# Reshaping a nanobody against an ArsR family regulator

A helix-borne tyrosine, with aliphatic and acidic side chains for company, is the landmark of this site on a putative bacterial ArsR family transcriptional regulator. The binder is a 121-residue nanobody. Every structure and binding effect here is computed rather than measured.

Target: MPPQPSEPDAADLDLPRVLRALADPVRLDIVRYAHAHPGAPCSTILADVPKSTASHHWRVLREAGLLHQEPAGRQKLNHLRKAEVDTAYPGLLDAVLAGRE

Starting nanobody: QVQLVESGGGVVQPGRSLRLSCAASGFISVIGPMGWYRQAPGKQRELVASINDAGDRINYADSVKGRFTISRDNSKNTMYLQMNSLKPEDTAVYYCAKGKPGSRPGEMDYWGQGTQVTVSS

Predicted complex (target, then binder):
């Protein structure tokens, strides 16, 4: 399997990789939060999680193409790449973000 | 050090309202479920209301549904419980609780010390 770029172009999104990235309760929480709060810093979102565990989650979401991380000094600000994912997979993120009602 | 601090408890007459607040401070994530629990003397602690980090998945105990409203302000890392039409049966110590990222509602890792709510004439 070829190496995944740190933030793949929209044309290179891979559905199994996107689905694997979403198949985790922590990463679902991150995706929902990033949708509601664009630009939230990593240090705010995952403060009480071990650093290596947090880094893993950020990498998985980023390499799947779900997050763009913008450097801002010592912080990274998170942006859900919803428009790009919606273009590649219409309805996928809407289903993930929808509540049960 | 992580702390949850409740405020807004007190003694009120039946039918009145109270608003509880819970402020989270310390090295604590903004994501993860939050909730209010209560415990009357001699009884087990019970869930009153829970809310996810986005605010779009809310659960209430049947005994408070329609009377209590949970909300959260993630910019202040604060959760609220608006308690209307209070009954003597609502008398309890109310606890704020928060779960770590990825926890389900009801899976709480951090607990406040509690605030007393007493409903009596």

Numbering runs sequentially along each chain, without an antibody scheme. Initially, the binder's CDR1 lies against target Tyr33 and the stretch from Thr44 to Asp48, CDR2 sits near target Asp29 and Arg32, and CDR3 reaches target Val26, Asp29, Leu46, Asp48 and Val49. Each variant is built on, and compared with, the best design so far: the reference.

## 1. Threonine in place of Ile58

My read on threonine in place of binder Ile58 is probably no real difference in predicted affinity. Neither side chain at this CDR2 position keeps hold of the target, which may explain why the added polarity matters little. The reference stays.

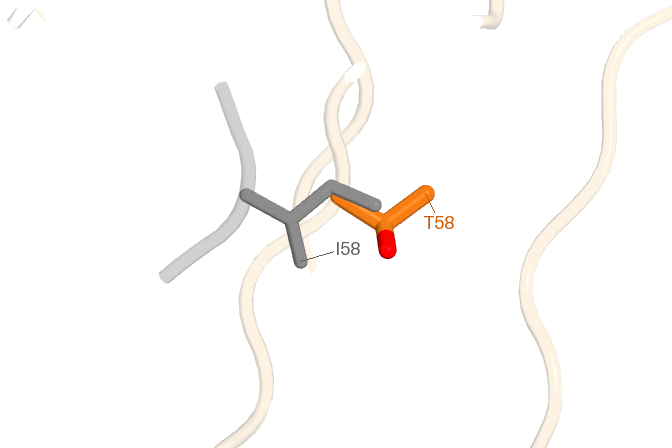
Threonine replaces Ile58, with no target residue near enough to draw; close-ups show old side chains gray, new ones orange and target residues blue. These views use one predicted model apiece and draw its polar contacts as dashes; the text follows the consensus of the predictions, so the two can differ.

## 2. Proline in place of Val30, asparagine in place of Asp56

The binder bearing these mutations is predicted to stick better than the reference, and both carry forward. In CDR1, Pro30 keeps valine's packing against target Tyr33, Thr44 and Ile45 but loses the backbone hydrogen bond to Thr44, while binder Ser29 sheds bonds to target Ala47 and Asp48.

In CDR2, Asn56 hydrogen-bonds to the target's Leu97 backbone, and binder Arg57 gains a salt bridge to target Glu101. Either a stiffer CDR1 or less negative charge near that glutamate could be responsible.

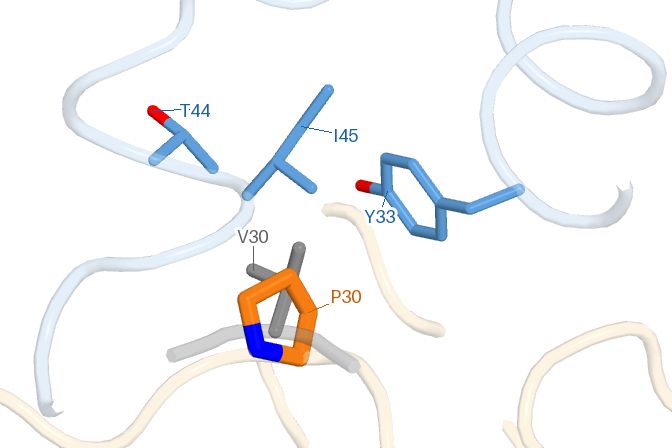
Proline replaces Val30 beside target Tyr33, Thr44 and Ile45.

## 3. Serine in place of Gly102, valine in place of Ser103

Swap these into CDR3 and the nanobody is expected to bind much like the reference, which stays. Position 102 loses its backbone hydrogen bond to target Asp29, and both new residues merely graze the area around target Val26. Added packing elsewhere, including binder Pro101 against Val26, may offset the losses.

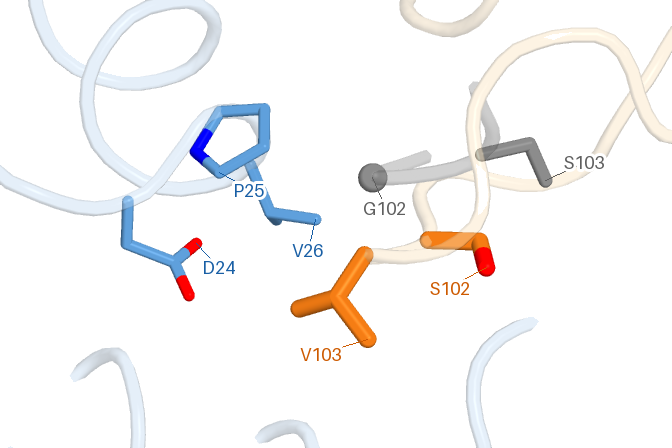
Ser102 and Val103 near target Asp24, Pro25 and Val26, with the old binder laid onto the new pose.

## 4. Tryptophan in place of Ile28, glycine in place of Pro30

Set against the reference, this CDR1 variant has far inferior predicted binding and no reliable placement. Glycine removes the ring that rested on target Tyr33, Thr44 and Ile45, while tryptophan adds bulk where isoleucine only brushed target Ala47 and Asp48. Either might do the damage.

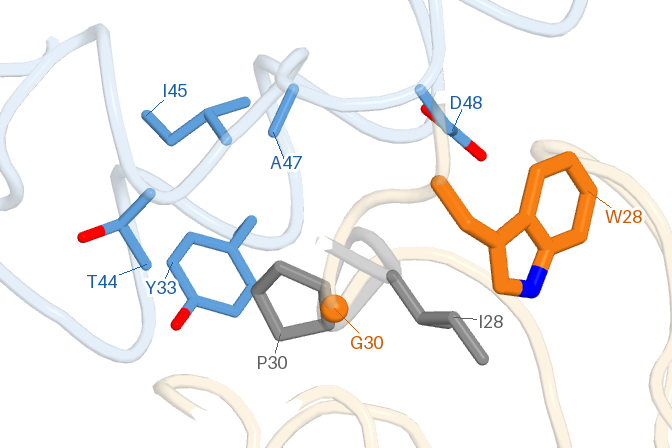
The mutations to Trp28 and Gly30 beside target Tyr33, Thr44, Ile45, Ala47 and Asp48.

## 5. Tyrosine in place of Pro101

Computationally, the binder carrying Tyr101 compares very unfavorably with the reference and cannot be docked convincingly. This CDR3 proline nestles against target Leu46 and Val49. I suspect that patch suits a compact nonpolar ring, and that proline's restricted backbone also shapes the loop.

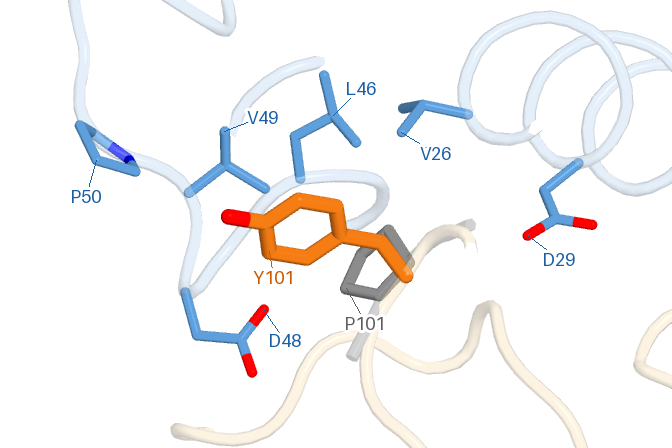
Tyrosine replaces Pro101 near target Val26, Leu46 and Val49.

## 6. Valine in place of Phe27, lysine in place of Tyr110

Introduced together into the binder, these mutations are a large setback for predicted binding, leaving its position uncertain. Phe27 in CDR1 only skimmed target Ala47 and Asp48, whereas Tyr110 in CDR3 hydrogen-bonded to Asp48. Lysine could in principle pair with that carboxylate, but a flexible chain may substitute poorly for a rigidly held hydroxyl.

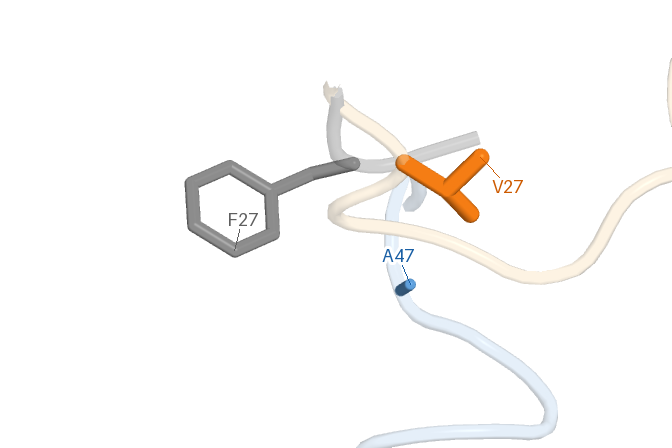
Valine replaces Phe27 near target Ala47, with the variant laid onto the earlier pose.

## 7. Proline in place of Phe27, tryptophan in place of Tyr110

I read this pair as a probable loss in modelled affinity. Binder Pro27 stays as peripheral as phenylalanine, and Trp110 leans on target Asp48 without tyrosine's hydrogen bond. CDR2 also loses its polar links to target Leu97 and Glu101, so the cost may be spread across the interface.

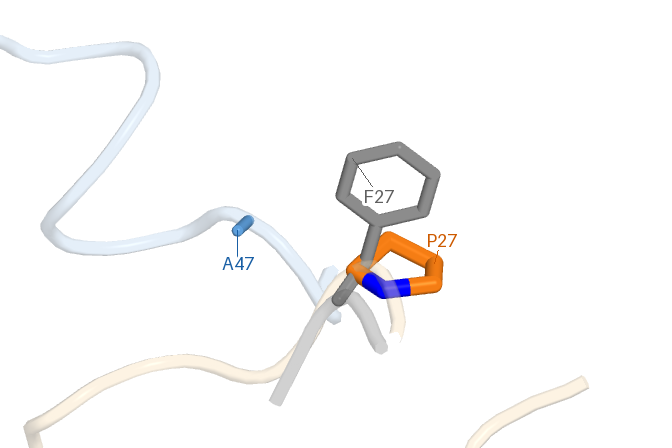
Proline replaces Phe27 beside target Ala47.

## 8. Serine in place of Gly32, alanine in place of Pro101

The binder bearing both is predicted to stick far worse than the reference, with no dependable pose. Alanine offers target Leu46 and Val49 less surface than proline and frees the backbone. Serine might also crowd CDR1 near target Asp29; the two effects cannot be separated.

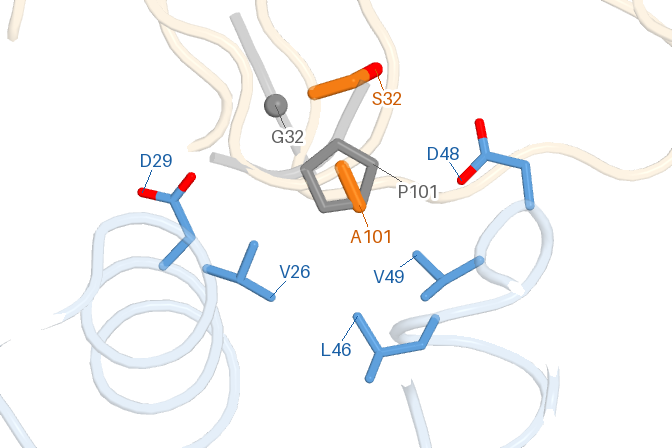
The mutations to Ser32 and Ala101 near target Val26, Asp29, Leu46 and Val49.

## 9. Tryptophan in place of Ala54, asparagine in place of Tyr110

Swap these in and the model gives a much weaker binder that it cannot place with confidence. Tryptophan may be too large where CDR2's alanine just reached target Arg32, and asparagine is probably too short to reproduce tyrosine's bond to target Asp48.

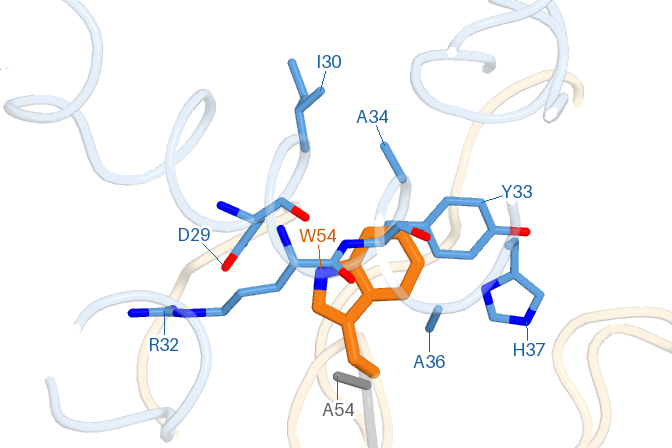
Tryptophan replaces Ala54 near target Asp29, Arg32 and Tyr33, with the variant laid onto the earlier pose.

## 10. Asparagine in place of Pro30

Against the reference, the Asn30 variant's computed binding is inferior. Yet this CDR1 residue gains hydrogen bonds to target Tyr33 and the backbone of Thr44 and Ile45, so local contacts do not explain the result. Lost rigidity may count, as may binder Asn56 losing its bond to target Leu97.

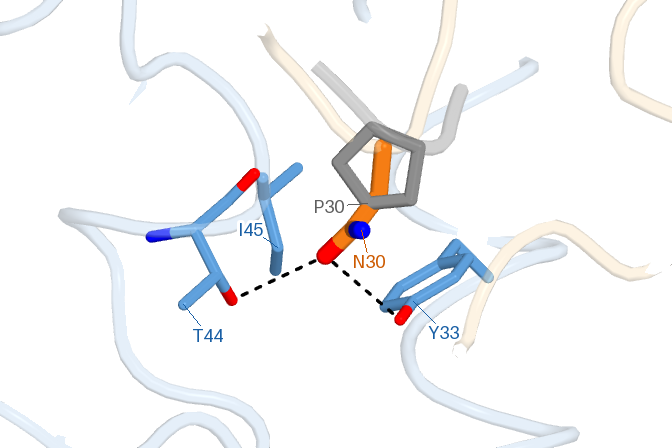
Asparagine replaces Pro30 beside target Tyr33, Thr44 and Ile45.

## 11. Histidine in place of Ser29, tyrosine in place of Lys100

In the calculation, the binder carrying this pair fares far worse than the reference and finds no clear seat. CDR1's small Ser29 hydrogen-bonded to the target's Ile45 backbone, where an imidazole may not fit. Replacing CDR3's Lys100 also removes a positive charge near target Asp48.

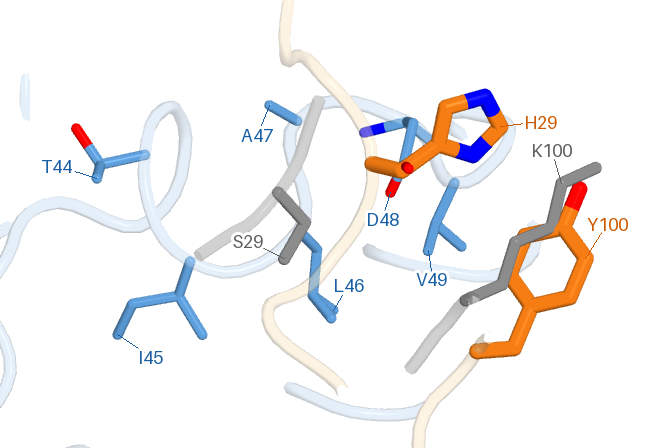
His29 and Tyr100 beside target Thr44 through Val49, with the variant laid onto the earlier pose.

## 12. Arginine in place of both Asp53 and Pro101

The two arginines are a severe setback for predicted binding, and no trustworthy complex emerges. One removes CDR2's negative charge beside target Asp29; the other puts a long, charged chain where CDR3's proline met target Leu46 and Val49. I suspect the second, though this variant cannot separate them.

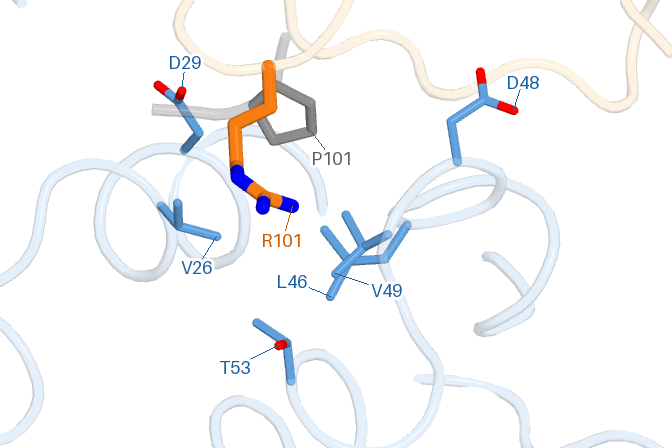
Arginine replaces Pro101 near target Val26, Asp29, Leu46 and Val49.

## 13. Asparagine in place of Phe27, alanine in place of Pro33

My read on these CDR1 mutations is a probable gain in predicted affinity, and both join the reference. Binder Asn27 rests against target Ala47 and hydrogen-bonds to its backbone, where phenylalanine made only glancing contact. Binder position 33 has no lasting contact before or after, but could alter loop shape, so neither mutation gets sole credit.

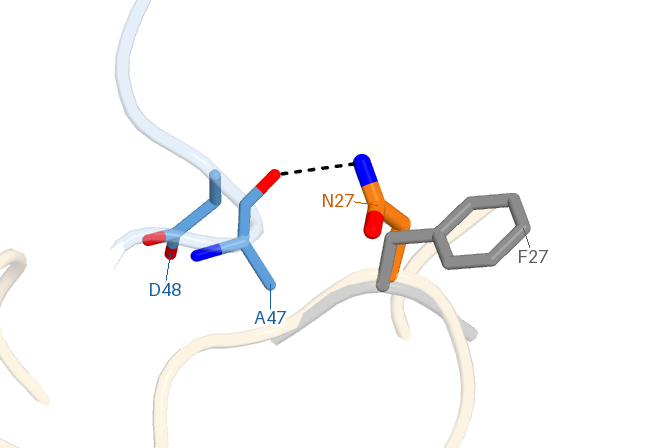
Asparagine replaces Phe27 beside target Ala47 and Asp48.

## 14. Lysine in place of Asp53

The binder bearing Lys53 is predicted to stick better than the reference and replaces it. Aspartate faced a like charge in target Asp29; lysine forms a salt bridge with it, the likeliest source of the gain. The backbones of binder Lys53 and Ala54 also hydrogen-bond to target Glu101, which binder Pro105 now touches, although binder Asn27 lets go of target Ala47.

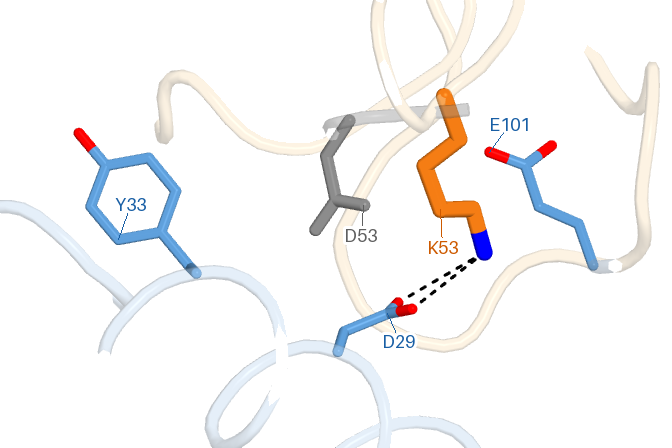
Lysine replaces Asp53 among target Asp29, Tyr33 and Glu101.

## 15. Arginine in place of Pro101

Swap in this arginine alone and the nanobody ends up a far weaker predicted binder, without a settled pose. This mutation could therefore account for variant 12. Despite the acids nearby, target Leu46 and Val49 apparently make poor partners for a bulky cation.

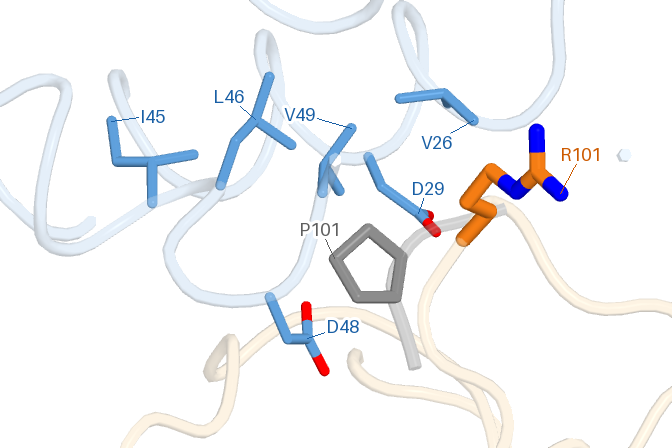
Arginine replaces Pro101 near target Asp29, Leu46, Asp48 and Val49.

## 16. Phenylalanine in place of Ser29

Set against the reference, the Phe29 variant has far inferior modelled binding, and its orientation is unresolved. CDR1 loses the hydroxyl that bonded to the target's Ile45 backbone, and there is probably too little room for a ring, consistent with the histidine in variant 11.

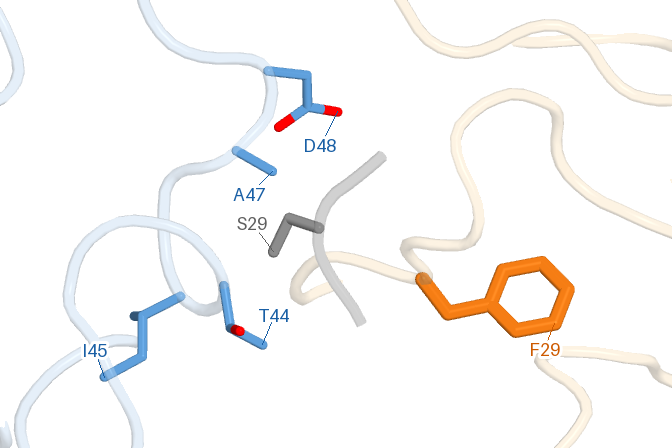
Phenylalanine replaces Ser29 near target Thr44, Ile45, Ala47 and Asp48, with the variant laid onto the earlier pose.

## 17. Glycine in place of Ser29, tyrosine in place of Ala54

Computationally, the binder carrying both compares unfavorably with the reference. Gly29 trades serine's bond to target Ile45 for a backbone bond to target Asp48. Binder Tyr54 hydrogen-bonds to target Arg32 and lies against Gly99 and Glu101, but binder Lys53 now sits near the positive Arg32. That repulsion, or the missing hydroxyl, may outweigh the added packing.

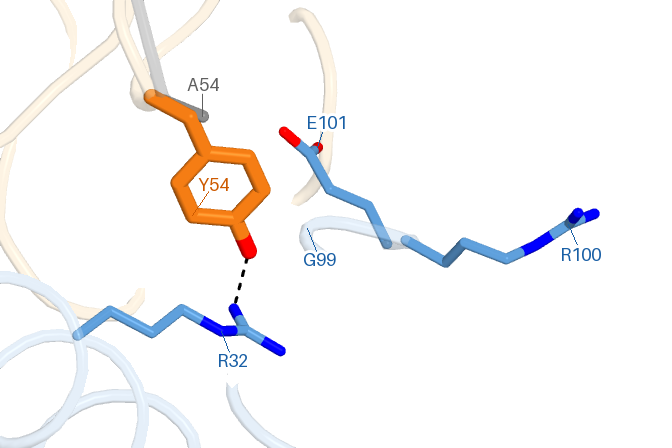
Tyrosine replaces Ala54 beside target Arg32, Gly99, Arg100 and Glu101.

## 18. Asparagine in place of Pro101

Introduced into CDR3, asparagine is a major setback for predicted binding and yields no credible docking. Its size is modest, so bulk alone seems an insufficient explanation at this position. Losing proline's rigidity or its nonpolar contact with target Leu46 and Val49 fits every replacement tried.

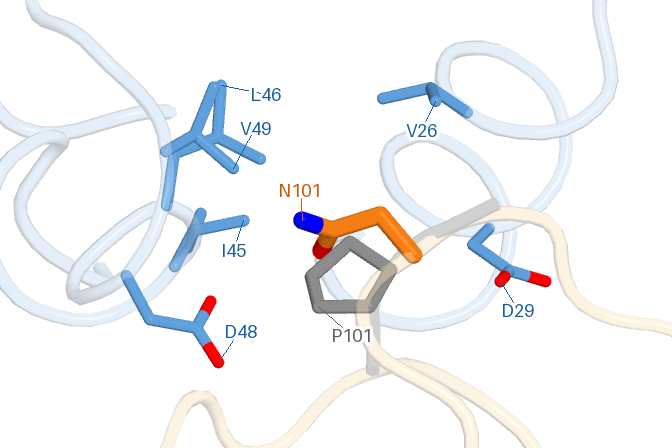
Asparagine replaces Pro101 near target Val26, Leu46 and Val49.

## What this target wants

The best design is variant 14, carrying Asn27, Pro30, Ala33, Lys53 and Asn56. It is predicted to bind far better than the starting nanobody, with moderate confidence in the modelled interface.

Final nanobody: QVQLVESGGGVVQPGRSLRLSCAASGNISPIGAMGWYRQAPGKQRELVASINKAGNRINYADSVKGRFTISRDNSKNTMYLQMNSLKPEDTAVYYCAKGKPGSRPGEMDYWGQGTQVTVSS

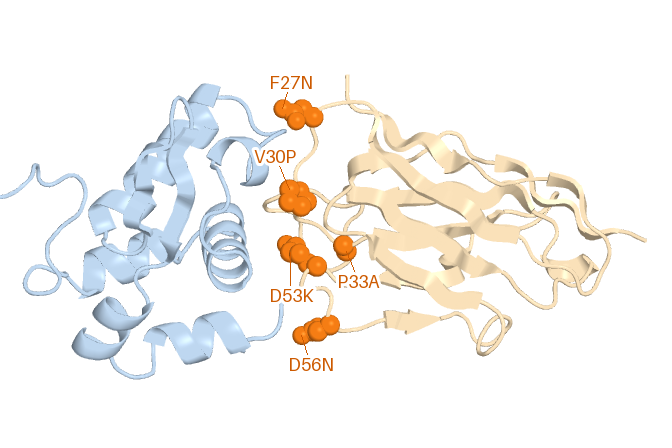
The final complex, with the target pale blue, the binder pale orange and side chains that differ from the start as orange spheres.

The predictions favor compact, rigid, nonpolar residues on the target's hydrophobic surfaces: binder Pro101 against Leu46 and Val49, and binder Pro30 against Tyr33 and Thr44, with the untested binder Ile31 packing alongside. They favor a positive charge at binder position 53, opposite target Asp29, with the adjoining CDR2 backbone bonding to target Glu101. They also favor a small hydroxyl at binder position 29 for the target's Ile45 backbone and, judging only from paired mutations, binder Tyr110 for target Asp48.

They argue against replacing either interface proline, putting a ring at binder position 29, or leaving an acid facing target Asp29. Extra hydrogen bonds are no guarantee of better predicted binding when they come at the cost of these features.